# Mutating an antibody Fv against a DUF4158 protein

The target is a DUF4158 domain-containing protein from Actinomycetes.

Target sequence, possibly a single domain: MDLDELVEHWTLLKDEQVLVSGKRGATRLGFAVLLKFYTQYGRFPRGRFELSGEAVEFVARQVQVPASELDVYEWSGRTIEYHRA

Starting Fv, numbered sequentially along each chain: VH: QVQLVQSGAEVKKPGSSVKVSCKASGYTFTFYPTSWVRQAPGQGLEYLGIISPYWDETNYNEKFKGRVTITADKSTSTAYMELSSLRSEDTAVYYCARVRNKPSHTNPGMDVWGQGTMVTVSS VL: DVVMTQSPLSLPVTLGQPASISCRSSQSLYESNVGNSLYWFQQRPGQSPRRLIYKASNRSSGVPDRFSGSGSGTDFTLKISRVEAEDVGVYYCMQDREFPFTFGQGTKLEIK

The predicted pose of the binder on its target:
């Protein structure tokens, strides 16, 4: 994924930063990643395999949460449903 | 220069196993899945499975369930495919390929391929 | 599994003439906001496959503009406007909408 694609599709916009601001740790990173995926695809990922390491690391830097914290974040449909806006 | 370099050709007996390596260079190995595809002589392409080193996650084509094992060594940027209980129909060229995950809007799919590894299974 | 069906399987073509290869999927490959998860690969004799087209219609870097892809949903076409000698090889469509990823049977393009 090139830098232009990361910036265009995986940068948290001002309104999106507000949505993540009350969350911490794995939840903040997980929510941010799901939010950006949703804005691109109109759905949630079917599993972690649909999330590139480049995109996850790019979002992780923006929310200042280590990407390793996503290992404990539940990606199941039920967790995703709780985060729907 | 993104590159995938595979291990050399192998000649195997039926019932044995083969392990093919695929060393990545020129990119961050852990950010991209690696897929394995094979091609029997004169035949089409057949998908075996995929590993994401980022998530430590593998998925296999059910057709090969129980016989194929795909692994990765992050410290050497190398993916491996092992096929067990070899039969003559497993004679094929085995390819690894880097996968750019969706949602890459500009360059998704298997964009870089290794040179292929011929595995010959004969008695 | 999503079944990918190519036609023709053998395609003899005169140099400089157009060529057209069809690929049909057993399920829609279209996804809103993504497009079609359909790819075309070229495999020249003795070489590894090379991605020509991604998302049904986008040429990969370094692929000549005589190659074009079209179609949506379940019906896709690869066209070569003027076949050159270097175009000899086997062409595969592939989908990655559903796991496992699947290929068409291949179309062998030859110069007659």
């Amino acid at each position: 994924m090139d830098l232009d694609e990361l910036v265009e599709h995986w940068t948290l916009l001002k309104d999106e930063q507000v949505l993540v601001s009350g969350k911490r740790g794995a939840t903040r990173l997980g929510f941010a990643v799901l939010l950006k995926f949703y804005t691109q695809y109109g759905r949630f990922p079917r599993g972690r395999f649909e999330l590139s390491g480049e995109a996850v690391e790019f979002v992780a830097r923006q929310v200042q949460v280590p990407a390793s914290e996503l290992d404990v974040y539940e990606w199941s449909g039920r967790t995703i449903e709780y985060h729907r806006a | 220069q993104v590159q995938l370099v595979q291990s050399g050709a192998e000649v195997k007996k039926p019932g044995s196993s083969v392990k093919v390596s695929c060393k990545a260079s020129g990119y961050t190995f852990t950010f991209y899945p690696t897929s394995w595809v094979r091609q029997a002589p004169g035949q089409g392409l057949e998908y075996l499975g995929i590993i994401s080193p980022y998530w430590d996650e593998t998925n296999y084509n059910e057709k090969f369930k129980g016989r194929v094992t795909i692994t990765a060594d992050k410290s050497t940027s190398t993916a491996y495919m092992e096929l067990s209980s070899l039969r003559s129909e497993d004679t094929a060229v085995y390819y690894c390929a880097r996968v750019r995950n969706k949602p890459s809007h500009t360059n998704p799919g298997m964009d870089v391929w290794g040179q292929g590894t011929m595995v010959t299974v004969s008695s | 599994d999503v079944v990918m069906t190519q036609s023709p399987l053998s395609l003899p073509v005169t140099l400089g003439q157009p060529a057209s290869i069809s690929c049909r999927s057993s399920q829609s490959l279209y996804e809103s906001n993504v497009g079609n998860s359909l790819y075309w690969f070229q495999q020249r004799p003795g070489q590894s496959p090379r991605r020509l087209i991604y998302k049904a219609s986008n040429r990969s870097s370094g692929v000549p503009d005589r190659f074009s892809g079209s179609g949506s949903g379940t019906d896709f076409t690869l066209k070569i406007s003027r076949v050159e000698a270097e175009d000899v090889g086997v062409y595969y469509c592939m989908q990655d909408r559903e796991f496992p990823f699947t290929f068409g049977q291949g179309t062998k393009l030859e110069i007659k």

All structures and outcomes here are computed predictions, not laboratory measurements.

## 1. VH p.Trp55Gln and VL p.Glu31Gln

Combining VH p.Trp55Gln in CDR-H2 with VL p.Glu31Gln in CDR-L1 gives a variant that ranks far lower than the starting Fv. The tryptophan rests against target Arg48, Leu51, Val56 and Leu70 and hydrogen-bonds to the backbone of Arg48 and Leu51. The glutamate forms a salt bridge with target Arg43.

The variant cannot be placed reliably on the target, so its contacts are unknown. Losing either the large ring or the negative charge could hurt, and their effects cannot be separated here.

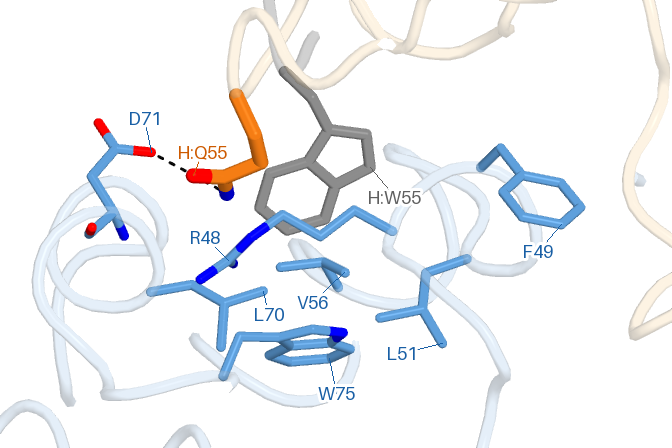
VH p.Trp55Gln, with the old side chain in gray, the new one in orange, and target residues including Arg48, Leu51 and Val56 in blue. In every panel, a dashed line is a polar contact in that particular model; some don't hold up in repeat predictions, and the text doesn't count them.

## 2. VH p.Asn101Arg

VH p.Asn101Arg, in CDR-H3, ranks lower than the starting Fv, which remains the current lead. Asparagine sits against target Ser52, whereas arginine reaches target Phe49 and hydrogen-bonds to its backbone. The new bond brings no net benefit, perhaps because a long, charged side chain fits less well here than a neutral amide.

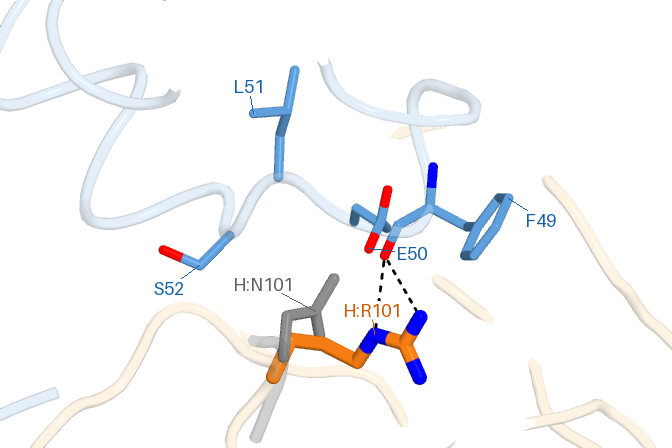
VH p.Asn101Arg beside target Phe49, Glu50, Leu51 and Ser52.

## 3. VH p.Trp55Val

With VH p.Trp55Val alone, the design ranks lower than the current lead. Again, no dependable arrangement of the complex emerges. Valine is hydrophobic, but it is probably too small to span target Arg48, Leu51, Val56 and Leu70, and it lacks the indole NH that bonds to the target backbone.

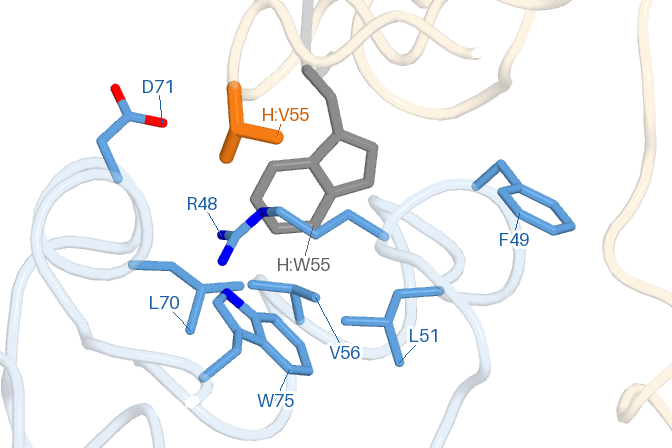
VH p.Trp55Val with target Arg48, Leu51, Val56 and Leu70.

## 4. VL p.Ser32Glu

The CDR-L1 mutation VL p.Ser32Glu ranks higher, and this variant becomes the current lead. Serine and glutamate both only graze target Tyr41, so direct contacts do not explain the gain. Longer-range attraction to target Arg43 and Arg46 is one possibility.

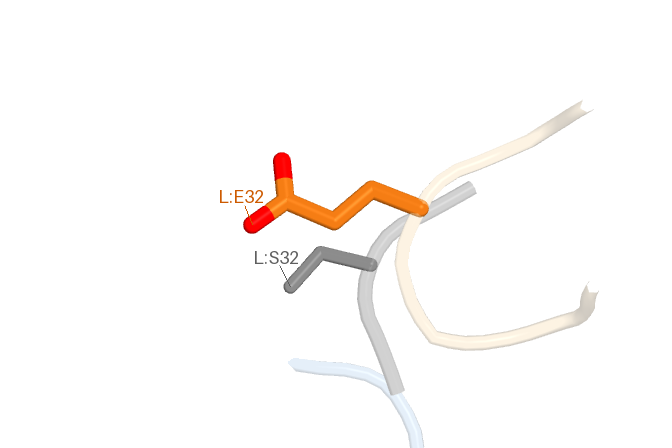
VL p.Ser32Glu, with no target residue near enough to be drawn.

## 5. VH p.Pro103Val

In CDR-H3, VH p.Pro103Val ranks far lower than the current lead. Valine preserves proline's contacts with target Phe37, Tyr41 and Glu50, including a hydrogen bond from its backbone to Tyr41.

Its neighbors, however, change partners. VH Arg100 leaves target Met1 for a salt bridge with Glu5, VH Asn101 moves from target Ser52 to Glu50, and VH Ser104 trades its hydrogen bond with target Glu5 for one to the Glu50 backbone. Proline restricts backbone motion and may help hold this version of the loop in shape.

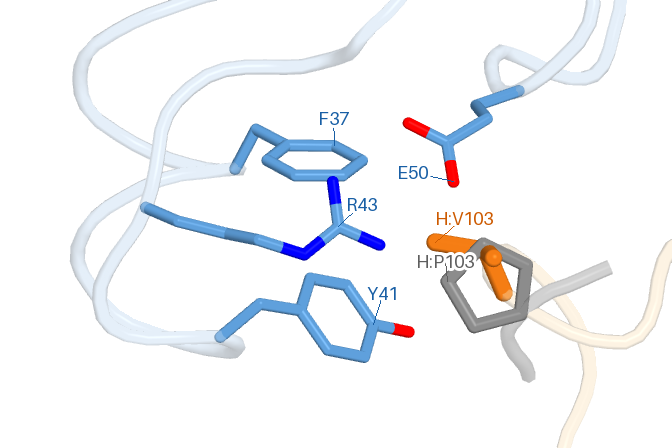
VH p.Pro103Val among target Phe37, Tyr41, Arg43 and Glu50.

## 6. VH p.His105Pro

Further along CDR-H3, VH p.His105Pro ranks lower than the current lead. Histidine lies against target Glu5, His9, Gln40 and Tyr41, hydrogen-bonding to Gln40 through its ring and to Glu5 through its backbone. Proline retains only the His9 contact, and adjacent VH Thr106 also loses its backbone bond to Glu5. Proline has neither a backbone NH nor a polar side chain, which likely makes it a poor partner for this surface.

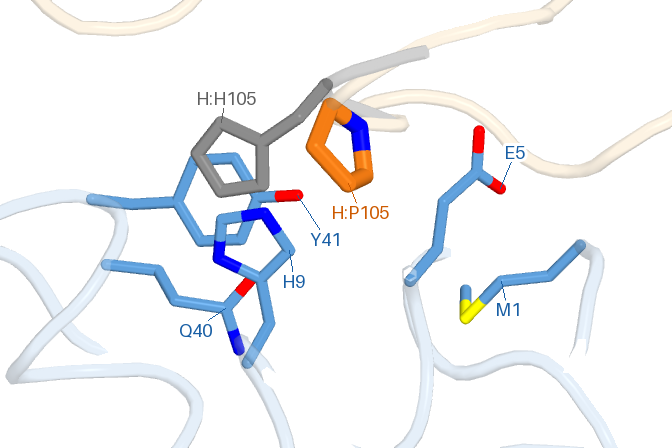
VH p.His105Pro near target Glu5, His9, Gln40 and Tyr41.

## 7. VH p.Phe31Tyr and VL p.Phe99Leu

Together, VH p.Phe31Tyr in CDR-H1 and VL p.Phe99Leu in CDR-L3 rank lower than the current lead. Tyrosine covers target Gly53, Glu54 and Glu57 as phenylalanine does, and adds a backbone-to-backbone hydrogen bond with Gly53. VL Leu99 meets target Phe49, where its predecessor has no consistent contact.

Elsewhere, VH Arg100 loses its packing with target Met1, as does VH His105 with target Gln40, and VL Asn33 stops bonding to the target Tyr41 backbone. These losses may outweigh the gains, though neither mutation can be blamed alone.

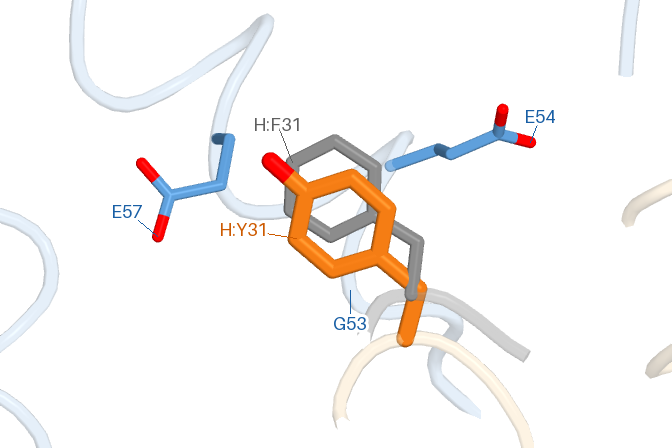
VH p.Phe31Tyr alongside target Gly53, Glu54 and Glu57.

## 8. VH p.Lys102Arg

VH p.Lys102Arg, in CDR-H3, ranks higher and joins VL Glu32 in the current lead. Lysine only brushes target Phe49 and Glu50, while arginine forms a salt bridge with Glu50. Its broad guanidinium group pairs well with a carboxylate, which apparently outweighs its closeness to the positive charges of target Arg43 and Arg46.

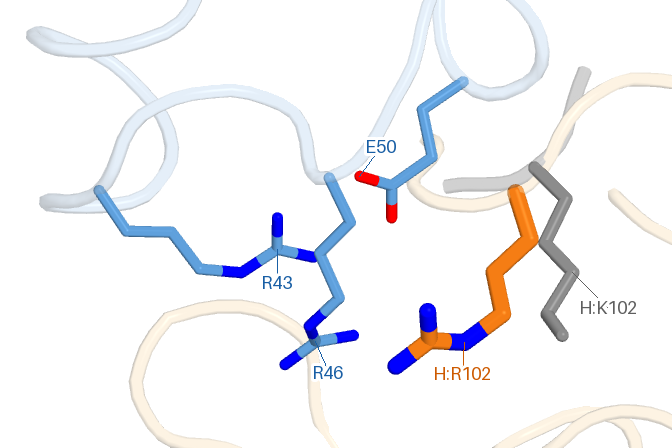
VH p.Lys102Arg with target Arg43, Arg46 and Glu50.

## 9. VH p.Tyr32His and VH p.Trp55Glu

The variant carrying VH p.Tyr32His in CDR-H1 and VH p.Trp55Glu in CDR-H2 ranks far lower than the current lead. Tyrosine hydrogen-bonds to target Glu54 and the Met1 backbone, while tryptophan occupies its patch around target Leu51, now also touching Trp75.

The new complex is too uncertain for contacts to be read. A carboxylate probably suits that largely hydrophobic patch poorly, and histidine may be too short to replace tyrosine, but their separate costs are unknown.

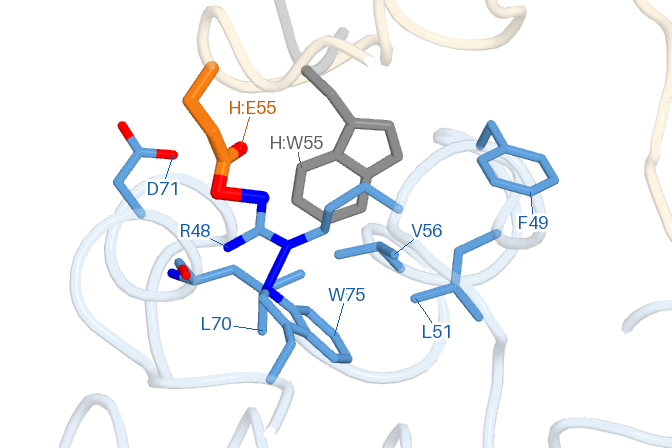
VH p.Trp55Glu with target Arg48, Leu51, Val56, Leu70 and Trp75.

## 10. VH p.Asn101Gln and VH p.Pro103Val

Pairing VH p.Asn101Gln with VH p.Pro103Val in CDR-H3 leaves the ranking about level, and the current lead stays. Glutamine keeps asparagine's contact with target Ser52 and adds Glu50, but loses the hydrogen bond that asparagine now makes to the Phe49 backbone. Valine stays against target Tyr41 and bonds to it through its own backbone, while releasing Phe37 and Glu50.

The same valine is very costly in variant 5, so its effect depends on context. VH Gln101, the VH Arg102 acquired since then, or both may compensate.

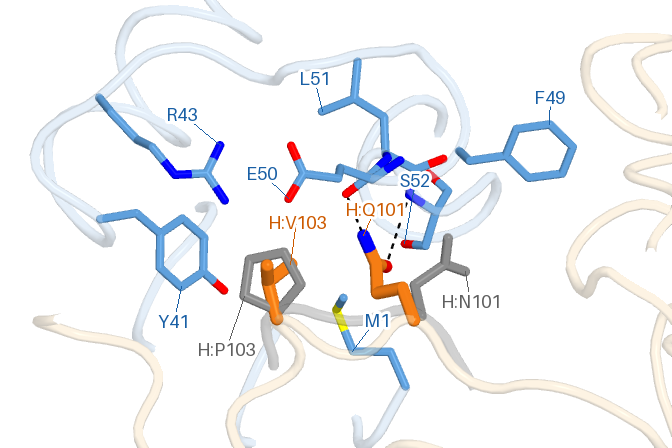
VH p.Asn101Gln and VH p.Pro103Val near target Tyr41, Phe49, Glu50 and Ser52.

## 11. VH p.Ser52Phe and VH p.Thr106Ser

With VH p.Ser52Phe in CDR-H2 and VH p.Thr106Ser in CDR-H3, the design ranks higher, and both enter the current lead. VH position 52 contacts target Phe49 before and after, but now offers an aromatic ring. VL Phe99 also settles against Phe49, while VH Trp55 loses touch with target Leu70.

VH Ser106 keeps threonine's contact with target Asp2 and its backbone and side-chain hydrogen bonds to Glu5, giving up only the packing against Glu5. An aromatic cluster around target Phe49 could explain the gain, although neither mutation is tested alone.

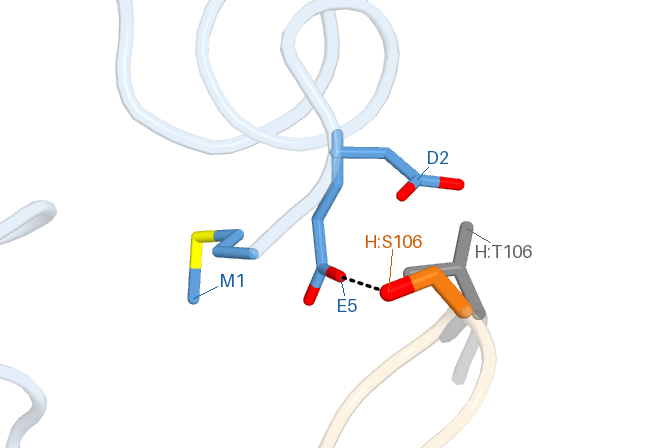
VH p.Thr106Ser beside target Met1, Asp2 and Glu5.

## 12. VH p.Arg102Lys

Restoring the original residue through VH p.Arg102Lys ranks lower than the current lead. The salt bridge with target Glu50 disappears, and lysine finds no lasting partner. VH Ser106 also slips away from target Asp2. In agreement with variant 8, this suggests that arginine's reach and shape matter beyond its charge.

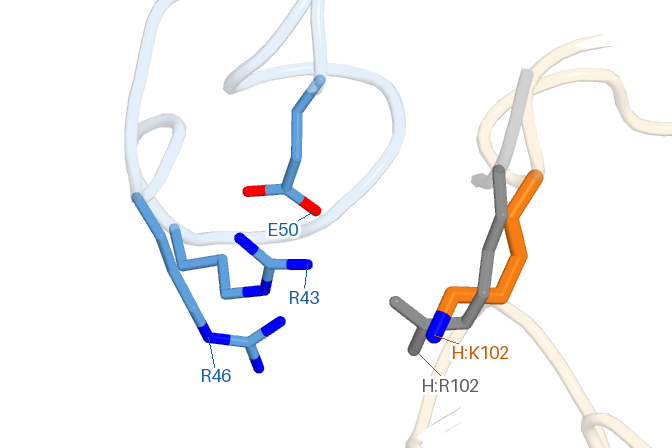
VH p.Arg102Lys near target Arg43, Arg46 and Glu50.

## 13. VH p.Ser106Val

VH p.Ser106Val, in CDR-H3, ranks far lower than the current lead. Valine makes only a glancing contact with target Glu5, losing serine's hydrogen bonds to it and the contact with Asp2. Threonine is about the size of valine and does make those bonds, so the missing hydroxyl is a likelier cause than bulk.

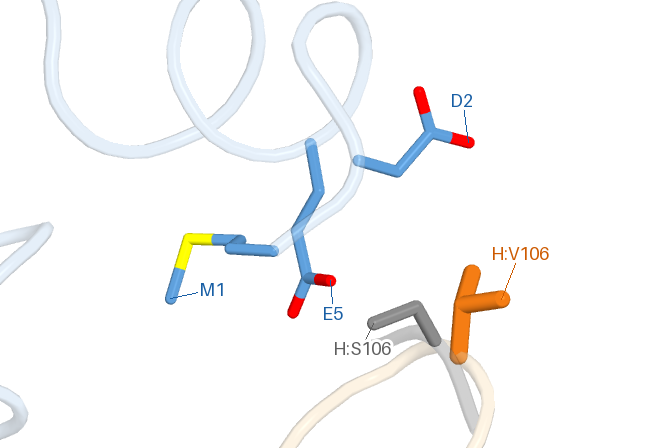
VH p.Ser106Val with target Met1, Asp2 and Glu5.

## 14. VH p.Arg102Glu

The charge reversal VH p.Arg102Glu ranks lower than the current lead. Glutamate might be expected to pair with target Arg43 or Arg46, but instead lies against target Trp10 and Ser52, hydrogen-bonding to the latter. The Glu50 salt bridge is gone, and VH Ser104 and His105 lose their hydrogen bonds to target Glu5. Repulsion from target Glu50 may redirect the side chain and disturb the loop.

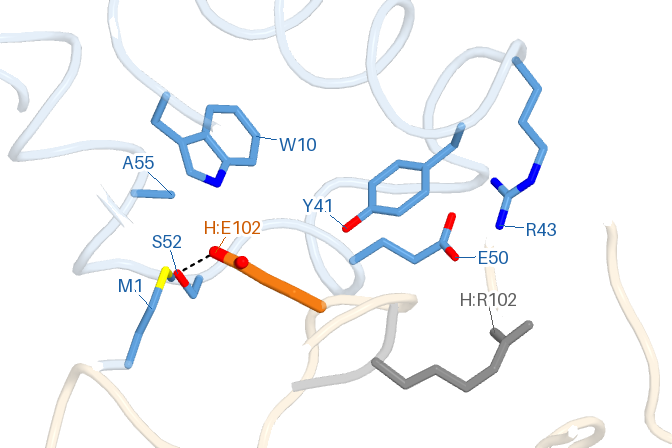
VH p.Arg102Glu among target Trp10, Arg43, Glu50 and Ser52.

## 15. VL p.Glu31Trp and VL p.Asn33Val

Changing CDR-L1 with VL p.Glu31Trp and VL p.Asn33Val yields a variant that ranks far lower than the current lead. Tryptophan lies against target Arg43 and Arg46 but cannot reproduce glutamate's salt bridges with them. Asparagine rests on target Tyr41 and bonds to its backbone, whereas valine merely skims Gln40. VH His105 also loses its backbone bond to target Glu5. This region seems to prefer polar partners, though either mutation could dominate the loss.

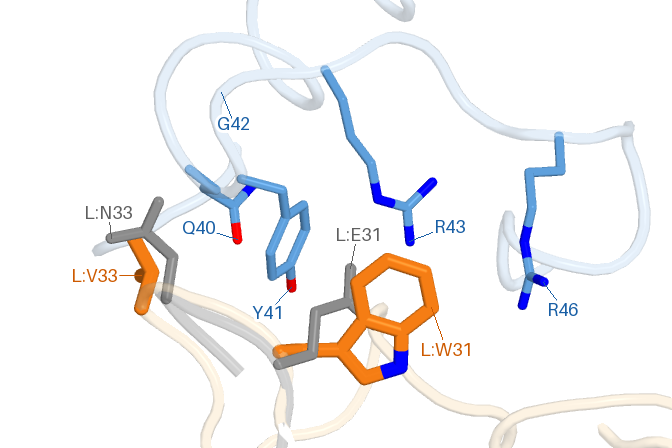
VL p.Glu31Trp and VL p.Asn33Val beside target Gln40, Tyr41, Arg43 and Arg46.

## The resulting Fv and what the target favors

The best design is variant 11, which carries VH p.Ser52Phe, p.Lys102Arg and p.Thr106Ser with VL p.Ser32Glu. It ranks far higher than the starting Fv, and its interface is predicted with confidence.

Final sequence: VH: QVQLVQSGAEVKKPGSSVKVSCKASGYTFTFYPTSWVRQAPGQGLEYLGIIFPYWDETNYNEKFKGRVTITADKSTSTAYMELSSLRSEDTAVYYCARVRNRPSHSNPGMDVWGQGTMVTVSS VL: DVVMTQSPLSLPVTLGQPASISCRSSQSLYEENVGNSLYWFQQRPGQSPRRLIYKASNRSSGVPDRFSGSGSGTDFTLKISRVEAEDVGVYYCMQDREFPFTFGQGTKLEIK

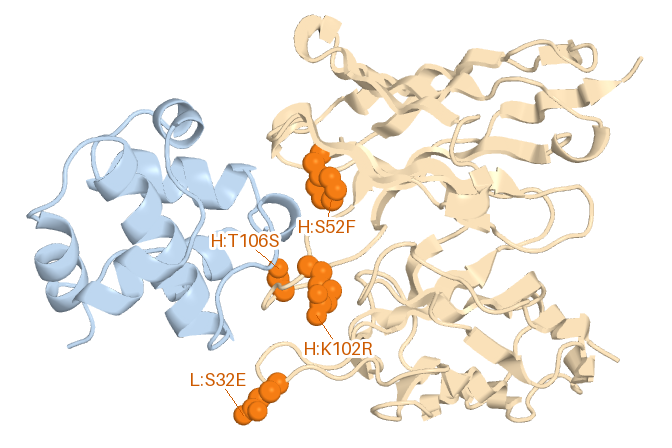
The whole final complex, with the target in pale blue, the Fv in pale orange, and side chains that differ from the start as orange spheres.

In CDR-H2, the predictions favor tryptophan at VH 55, where it covers the patch around target Leu51 and Val56 and bonds to the target backbone. An aromatic ring at VH 52 against target Phe49 may also help. VH Phe31, Tyr32 and Tyr54 cover the target helix bearing Glu54 and Glu57, though none is tested alone.

In CDR-H3, they favor arginine at VH 102 for target Glu50, histidine at VH 105 for target Gln40 and Glu5, and a small hydroxyl side chain at VH 106, also for Glu5. A neutral amide at VH 101 and proline at VH 103 are the safer choices. In CDR-L1, they favor glutamate at VL 32 and appear to favor keeping VL Glu31 opposite target Arg43 and Arg46, with VL Asn33 beside target Tyr41.

The predictions argue against shrinking VH Trp55, giving up the salt bridge to target Glu50, or replacing charged and hydrogen-bonding contact residues with hydrophobic ones, especially around target Glu5.